# Fitting a nanobody to the helices of a NIPSNAP domain protein

A glutamate on one helix of the target, a NIPSNAP domain-containing protein from Pseudomonadota, gives this site its character: a negative charge set between a proline and a leucine on one side and more polar surface beyond. The binder is a nanobody, with three loops (CDR1 to CDR3) on a framework. All structures and outcomes here are computed predictions, and none comes from an assay.

Target: MAIISRRVSTPLPGKAALTISRAKSLAEIMVRAGGGARVRKVIFGDGAGDIHLYVTFTDFTSGTKSAAAMSKDPQMAKWQAEREAEPSSHLRGPEVYRTAFGEPSMKPVILQRTYSIDRANVQNALALMPELQGIVGETPLMAVLPTIARAMDEMLIVYYFDSLEHFGVQLDEVAMSPEFQKLVTKASTYGTLKNSRLLAAVD

Starting binder: QVQLQESGGGLVQPGGSLRLSCAASGDIFSFLAMGWYRQSPGKQRELVATITSKGKTYHVYSVKGRFTISRENAKNAWYLQMNSLKPEDTGVYYCHALDEDYIQSWGQGTQVTVSS

Predicted complex (target, then binder):
Amino acid sequence: MAIISRRVSTPLPGKAALTISRAKSLAEIMVRAGGGARVRKVIFGDGAGDIHLYVTFTDFTSGTKSAAAMSKDPQMAKWQAEREAEPSSHLRGPEVYRTAFGEPSMKPVILQRTYSIDRANVQNALALMPELQGIVGETPLMAVLPTIARAMDEMLIVYYFDSLEHFGVQLDEVAMSPEFQKLVTKASTYGTLKNSRLLAAVD
Amino acid sequence: QVQLQESGGGLVQPGGSLRLSCAASGDIFSFLAMGWYRQSPGKQRELVATITSKGKTYHVYSVKGRFTISRENAKNAWYLQMNSLKPEDTGVYYCHALDEDYIQSWGQGTQVTVSS
Repeated sequence: MAIISRRVSTPLPGKAALTISRAKSLAEIMVRAGGGARVRKVIFGDGAGDIHLYVTFTDFTSGTKSAAAMSKDPQMAKWQAEREAEPSSHLRGPEVYRTAFGEPSMKPVILQRTYSIDRANVQNALALMPELQGIVGETPLMAVLPTIARAMDEMLIVYYFDSLEHFGVQLDEVAMSPEFQKLVTKASTYGTLKNSRLLAAVD
Repeated sequence: QVQLQESGGGLVQPGGSLRLSCAASGDIFSFLAMGWYRQSPGKQRELVATITSKGKTYHVYSVKGRFTISRENAKNAWYLQMNSLKPEDTGVYYCHALDEDYIQSWGQGTQVTVSS
């Protein structure tokens, strides 16, 4: 099991570059505190233009130790002061998720699909994940569930790609396949696909 | 409806081994996936390991390197080899199958107890 925190920044007009720069600065603080960090921009779909900061930990204990270390880091105080002096974005989070299938990857491109799902259906939906991994082959994927988040009735399916070109090939060859479509049809009996987004690394 | 029956559970000391077996009442050739779940005291049932019809395996991180799922189509069975058992592996183990229509089948459960 891995723990993933997500912060989402919606840049103010003309502030996209500053927002990315600040997300990278926060990512460096998180790495010093023991987390794996990645900054991605939403390229397509829901929230296009938003900047996401993802931080991974091996467990909740390591995550809380890193949060404590971060709160004492002088660079954190500096980061907060700079953000207050010149606002760049509307910041949401952090929200905390846990893996229920698969593992997080550092690959630069992700497709994120968010399902609304009742608790009673979560086990049935997760039981499809091994077959989904078989259909997509070597493409890394994971399923994550909210632990501390605004929406607790969600399940996120995340696919990892080496590049936008790799994503395009996989969409044409796999996502359009009869096997994939049959599985997605069955999955729709457990939950509702609410949104989809493609993100690319900017770090 | 396919019926599943677990066997091979029991009491074992820490560091010991057990092999769980799941026997299906019918042909497993058409199953998309076969797996093992466990329910520890006071916790929800959780995935342990799966094997797909194409032979691809998945093991949750906590059992990786210690547990191995396998299947034997000729016997309509699949197995969980559990090595280096720890007290936290204690629970009821259920076998699970997903057929080609995505209908799920569950066994009755077999108790595994790891204690000195």

Numbering is sequential along each chain. At the start, the binder's Leu32 rests on that glutamate, Glu131, while its Thr50 meets the target's Pro130. Each trial edits the best binder so far, called the working design.

## CDR3 and the neighbouring loops

Is L98Y, in CDR3, predicted to bind better or worse than the working design?

Result: Neither; it is about the same and is not kept. Like leucine, tyrosine lies against the target's Leu128, and it adds hydrogen bonds to Glu131 and the Ala127 backbone. Losses elsewhere, including the bond from the binder's Gln104 to the Asn124 backbone, may offset these.

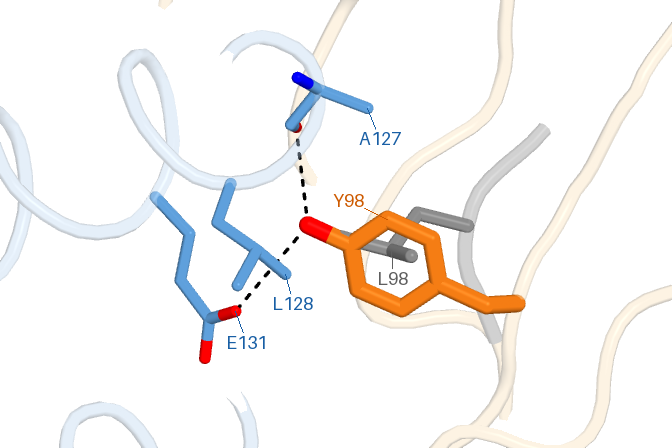
L98Y near Ala127, Leu128 and Glu131, with the old side chain gray, the new one orange and target residues blue. In every panel, a dashed line is a polar contact in that particular model; some don't hold up in repeat predictions, and the text doesn't count them.

True or false: S30D+K56R+E100G, one edit per loop, should favor binding.

Result: False; predicted binding is unaffected, and the edits are dropped. Position 30 stays clear of the target. Arg56 turns lysine's faint contact with the target's Gly137 into a backbone hydrogen bond and leans on Gln133. Gly100 keeps the bond to the target's Lys182, which needs only the binder's backbone.

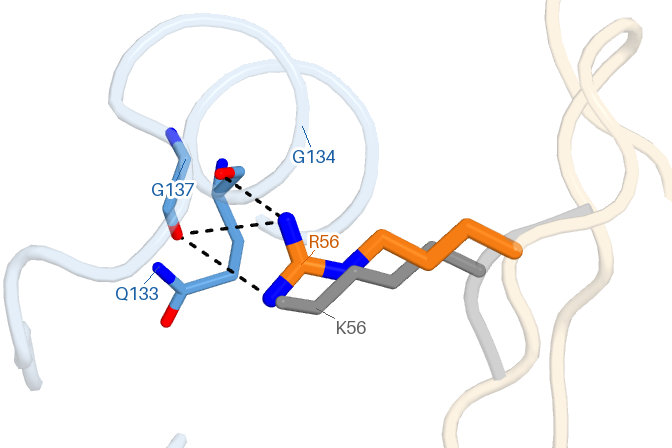
K56R with target residues Gln133, Gly134 and Gly137.

Does T50D+T52D+Q104L give the target a stronger predicted partner?

Result: No, a weaker one, with no reliable pose. Two CDR2 threonines near the target's nonpolar Pro130 become acids, which Glu131 could repel. In CDR3, leucine cannot make glutamine's side-chain hydrogen bonds to the target's Asn124. Either change could be responsible.

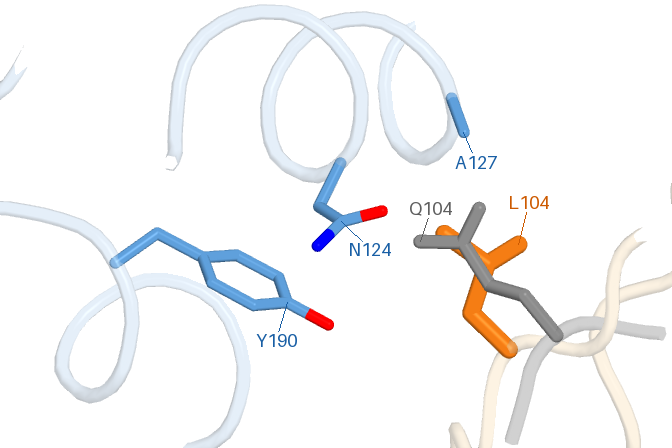
Q104L with target residues Asn124, Ala127 and Tyr190.

Would the binder be expected to bind better or worse after L32P+Y102D?

Result: Worse, and its placement becomes uncertain. In the working design, Tyr102 of CDR3 spreads across the target's Leu128, Lys182, Leu183 and Lys186. Aspartate complements lysine in charge but offers little surface to cover this patch. Proline at 32 may also distort CDR1 beside Glu131.

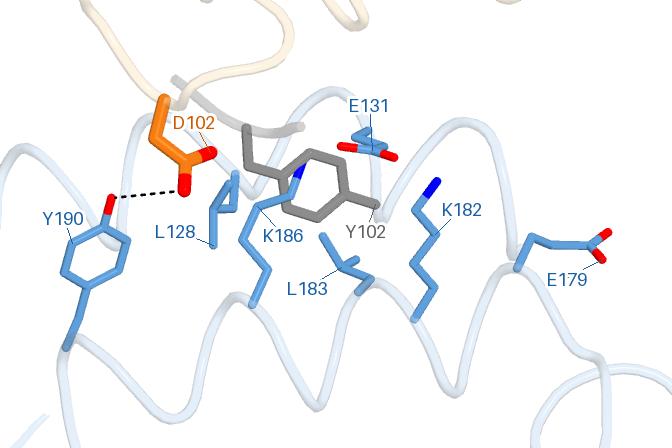
Y102D with target residues including Leu128, Lys182, Leu183 and Lys186.

Suppose someone swaps in T50I+L98F. Is that a predicted upgrade?

Result: No, a downgrade, without a trustworthy pose. Both edits add nonpolar bulk where the binder already touches the target, at Pro130 and Leu128. Tyrosine was tolerated at 98, so suspicion leans toward Ile50, though phenylalanine lacks tyrosine's hydrogen-bonding hydroxyl.

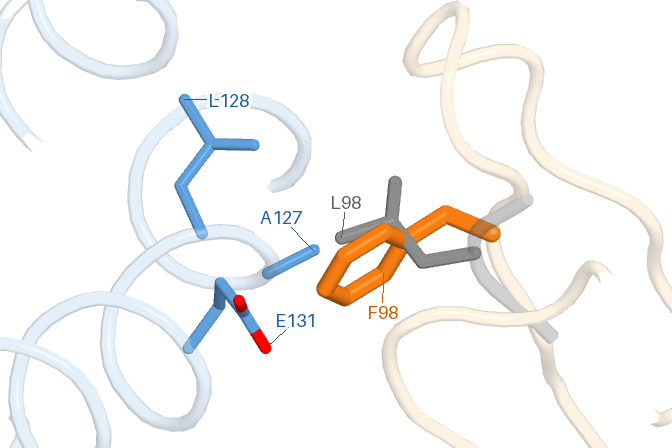
L98F, laid onto the earlier pose, with target residues Ala127, Leu128 and Glu131.

## Around Pro130 and Glu131

Is T52I, in CDR2, modelled to bind better or worse?

Result: Far better, and it becomes the working design. Threonine only grazed the target's Pro130, and isoleucine only grazes Glu131. The binder's Tyr58 meanwhile leaves the target's Phe101 and Gly102 for Gln133. A more nonpolar side chain may seat CDR2 better on the helix, but these light contacts do not explain so large a gain.

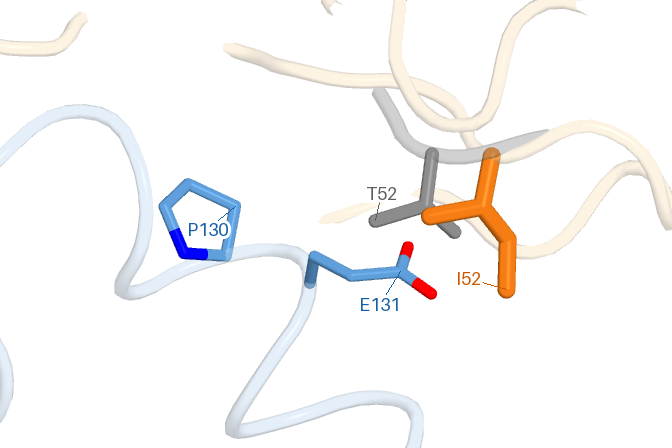
T52I with target residues Pro130 and Glu131.

True or false: L32V+T50R+Y102M is predicted to favor binding.

Result: False; it strongly disfavors predicted binding, and no dependable pose emerges. Valine shortens a side chain that only just reached the target's Glu131. Arginine brings bulk and charge to Pro130, and methionine replaces the broad ring at 102 with a flexible chain. Their effects cannot be separated.

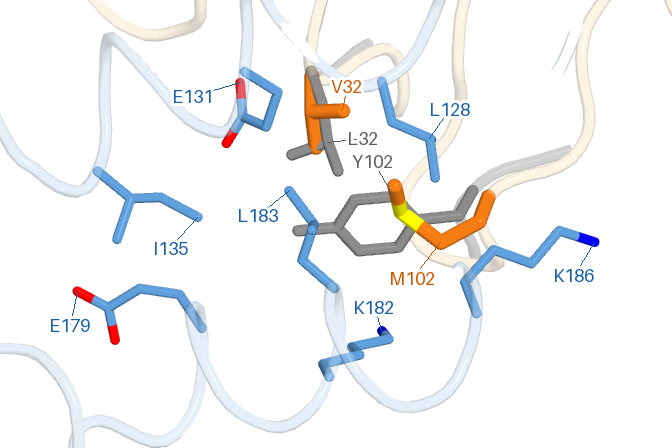
Y102M and L32V, laid onto the earlier pose, with target residues including Leu128, Glu131 and Lys182.

Does L98H+Y102R make a stronger partner in the model?

Result: No, a far weaker one, whose position is unresolved. Both original CDR3 residues cover the target's Leu128 and Glu131. Their replacements are more polar, probably a poor match for leucine, and arginine would bring positive charge toward Lys182 and Lys186.

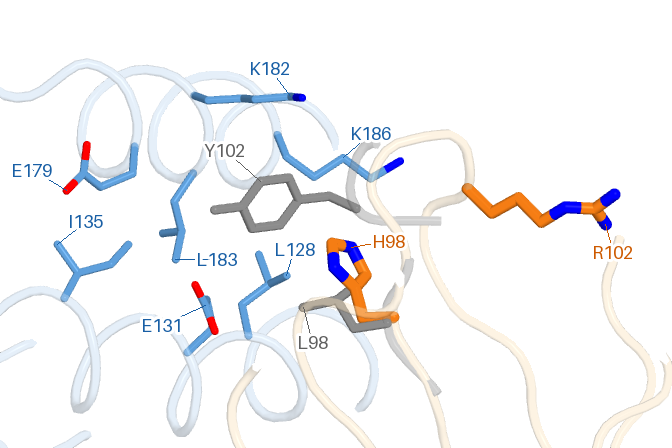
Y102R and L98H, laid onto the earlier pose, with target residues including Leu128, Lys182 and Lys186.

Should binding be better or worse after L32N+K54S?

Result: Better, by prediction, and both edits carry forward. Where leucine skimmed the target's Glu131, Asn32 rests against it and hydrogen bonds to Lys182; a neutral amide plausibly suits this spot between opposite charges. Ser54 brushes the target's Glu179, whereas lysine had no steady contact.

The pose also shifts. The binder's Ile52 settles on Glu131, Gly134 and Ile135, while CDR3 gives up its contact with Leu183 and its backbone bond to Lys182. Neither edit can take sole credit.

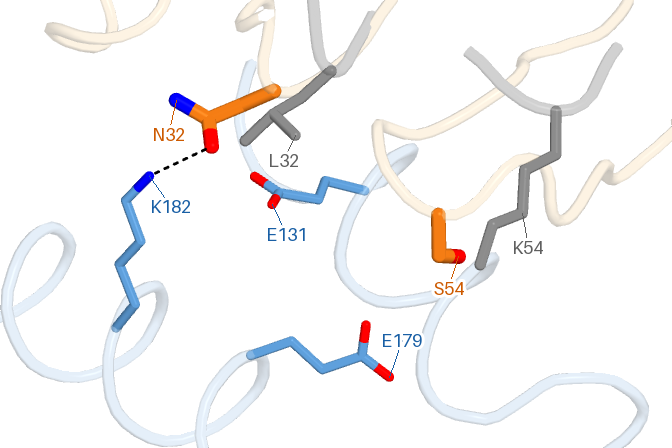
L32N and K54S with target residues Glu131, Glu179 and Lys182.

## CDR2, CDR3 and the charged flanks

Would swapping in Y58N+Y102E+Q104H be a computed upgrade?

Result: No, a large downgrade, with no settled pose. The binder gives up the ring lying on the target's Gln133 and the ring spanning Leu128, Glu131 and Lys186. Glu102 would put a like charge near Glu131, which tyrosine had hydrogen bonded. His104 also replaces the glutamine that met Asn124 and Ala127.

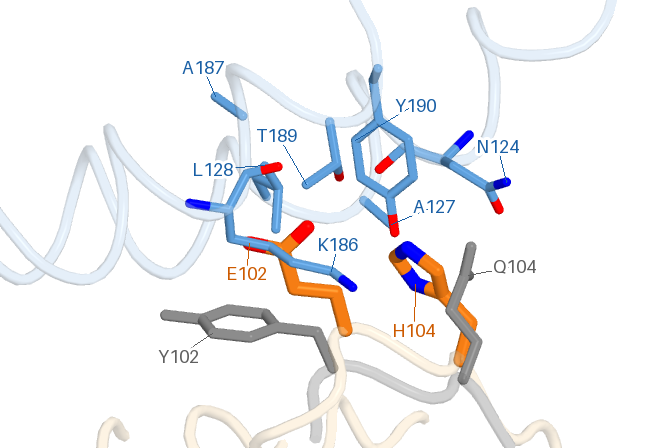
Y102E and Q104H, laid onto the earlier pose, with target residues including Asn124, Leu128 and Lys186.

Is A33S+K56R+E100S expected to bind better or worse?

Result: Better, and all three edits join the working design. Ser33 in CDR1 meets the target's Glu131 more fully than alanine did. Arg56 keeps lysine's salt bridge to Glu179 and adds a hydrogen bond to the Ile135 backbone, as its several donors allow. Ser100 drops glutamate's faint contact with Lys182.

The framework's Tyr37 and Gln44 now reach the target's Pro130 and Met1, while Tyr102 lets go of Glu131. K56R appeared earlier in a neutral combination, so any benefit may depend on the pose or its companions.

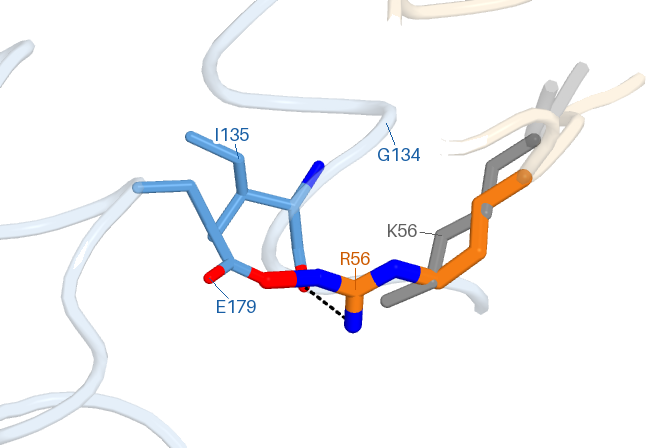
K56R with target residues Gly134, Ile135 and Glu179.

True or false: S33G+Y58R should favor binding.

Result: False; predicted binding drops. Glycine has no side chain to set against the target's Glu131, and Arg58 lies on Phe101 instead of Gln133. The pose moves, and although the binder's Ser53 gains hydrogen bonds to Glu131, Asn32 loses both Glu131 and Lys182. The exchange appears unfavorable.

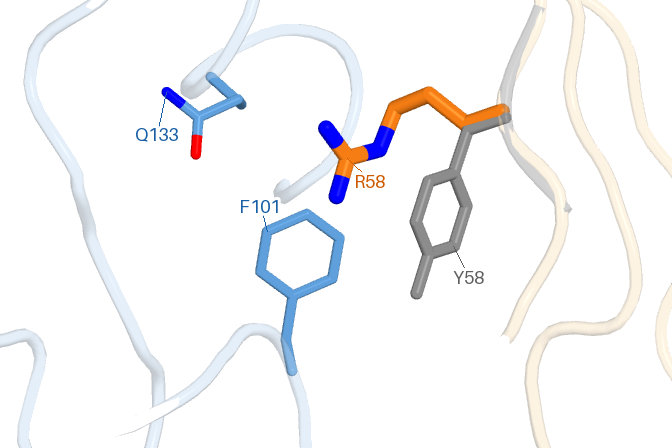
Y58R, with the old binder laid onto the new pose, near target residues Phe101 and Gln133.

Does S100G offer the target a stronger predicted partner?

Result: No, an equivalent one, so serine stays. Neither residue makes steady contact with the target, which suggests this CDR3 side chain matters little in the current pose.

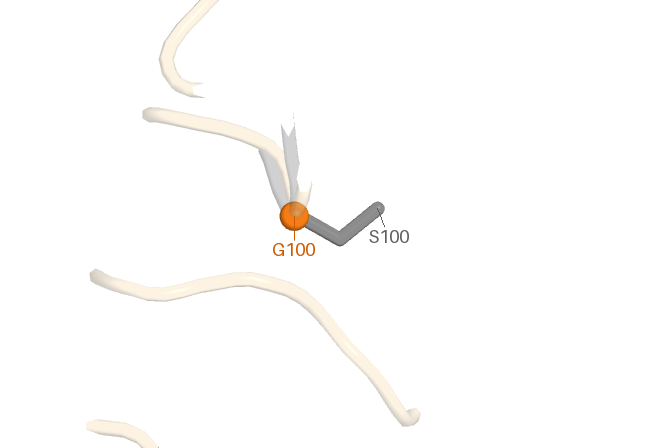
S100G, with no target residue close enough to be drawn.

## CDR1 and CDR3 between Glu131 and Lys182

Is binding predicted to be better or worse after N32H+L98I?

Result: Worse. His32 contacts and hydrogen bonds to the target's Glu131 but lacks asparagine's bond to Lys182. Ile98, branching closer to the backbone than leucine, keeps Ala127 and loses Leu128. The binder's Tyr102 also leaves Lys182, so the new bond apparently cannot cover the losses.

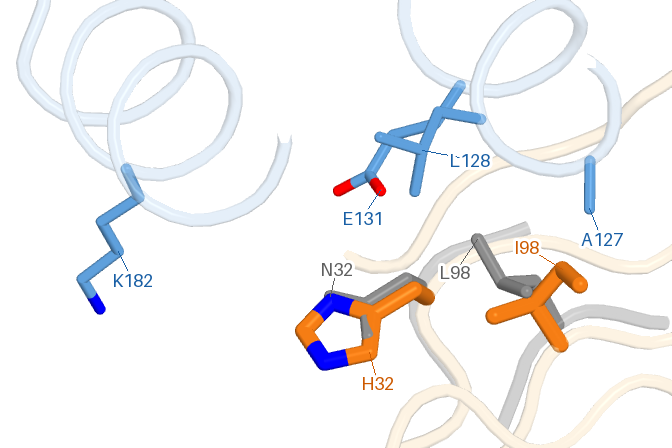
N32H and L98I with target residues Ala127, Leu128, Glu131 and Lys182.

Suppose N32S+S54K+I103E goes in. Does the model see an upgrade?

Result: No, a large downgrade. The shorter Ser32 hardly reaches the target's Glu131 and loses Lys182, while Lys54, like serine, finds no steady partner. Glu103, replacing an isoleucine with no lasting contact, forms a salt bridge to Lys186, and the binder's Asp101 forms one to Lys182. But the pose shifts, taking Ser33 off Glu131 and Tyr37 off Pro130. The new ion pairs seem a poor substitute for that fit.

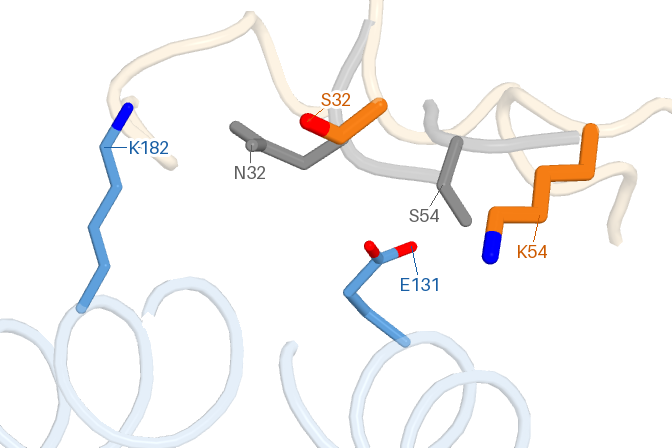
N32S and S54K with target residues Glu131 and Lys182.

Is S33V+Y102K modelled to bind better or worse?

Result: Far worse, and no convincing pose is found. Lysine would face the target's Lys182 and Lys186 with a like charge, where tyrosine covered them and Leu128. Valine may also crowd Glu131, which serine fitted against.

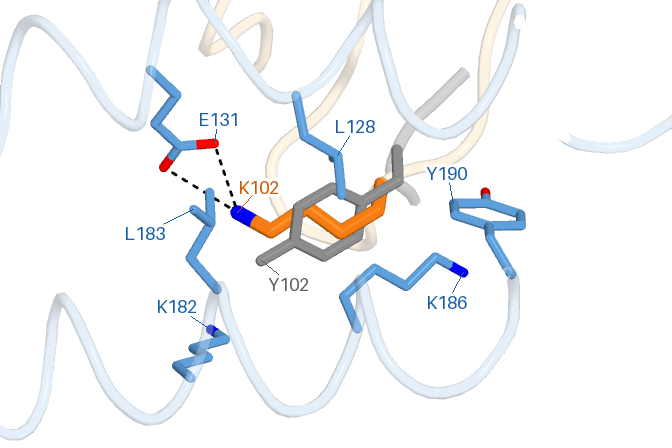
Y102K with target residues including Leu128, Lys182 and Lys186.

True or false: S33P+Y102S is expected to favor binding.

Result: False; predicted binding falls sharply. Pro33 touches the target's Pro130 as well as Glu131, but Ser102 leaves Leu128 and Lys182 and only brushes Lys186 and Tyr190. The binder's Asn32 trades its Lys182 bond for one to Glu131, and Ser54 bonds to Glu179. These additions apparently cannot replace the ring's coverage and the lost framework contacts with Pro130 and Met1.

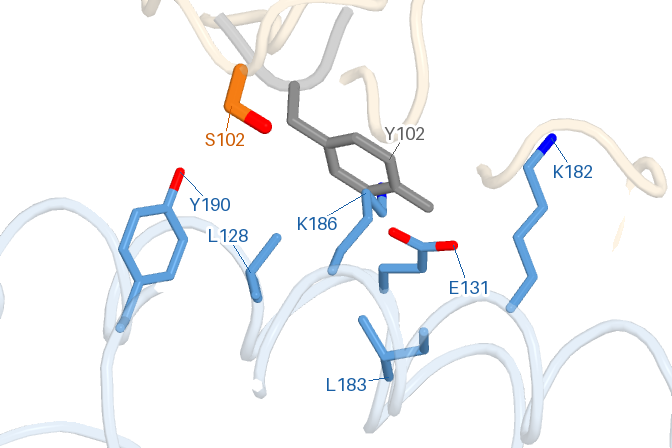
Y102S with target residues including Leu128, Lys182, Lys186 and Tyr190.

## The whole interface

The best design carries L32N+A33S+T52I+K54S+K56R+E100S. It is predicted to bind far better than the start, with a confidently modelled interface.

Final binder: QVQLQESGGGLVQPGGSLRLSCAASGDIFSFNSMGWYRQSPGKQRELVATIISSGRTYHVYSVKGRFTISRENAKNAWYLQMNSLKPEDTGVYYCHALDSDYIQSWGQGTQVTVSS

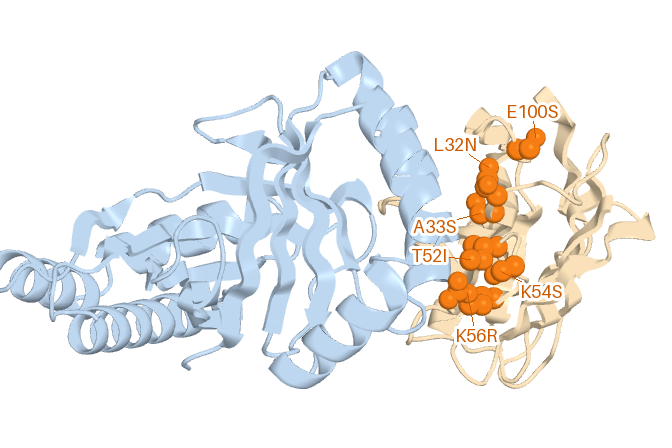
The final complex, with the target pale blue, the binder pale orange and side chains that differ from the start as orange spheres.

The predictions favor close cover of the target's helix from Ala127 to Ile135. Isoleucine at binder position 52, which ends up on Glu131, Gly134 and Ile135, is the only edit shown to help by itself. Small polar residues suit CDR1, with Asn32 between Glu131 and Lys182 and Ser33 against Glu131. Arg56 supplies a long, positive side chain for Glu179 and the Ile135 backbone.

The models also favor keeping the binder's Leu98 on Ala127 and Leu128, Tyr58 on Gln133, and the small Thr50 on Pro130, alongside the framework's Tyr37 and Leu47. Tyr102 offers a broad ring for Leu128, Lys182 and Lys186. Every variant replacing Tyr102 or Thr50 fares worse, though each carries other edits too. Position 100 appears tolerant.

The predictions argue against charged or small residues at 102, bulk or charge at 50, and extra hydrogen bonds or salt bridges that come at the expense of the fit around Pro130 and Glu131.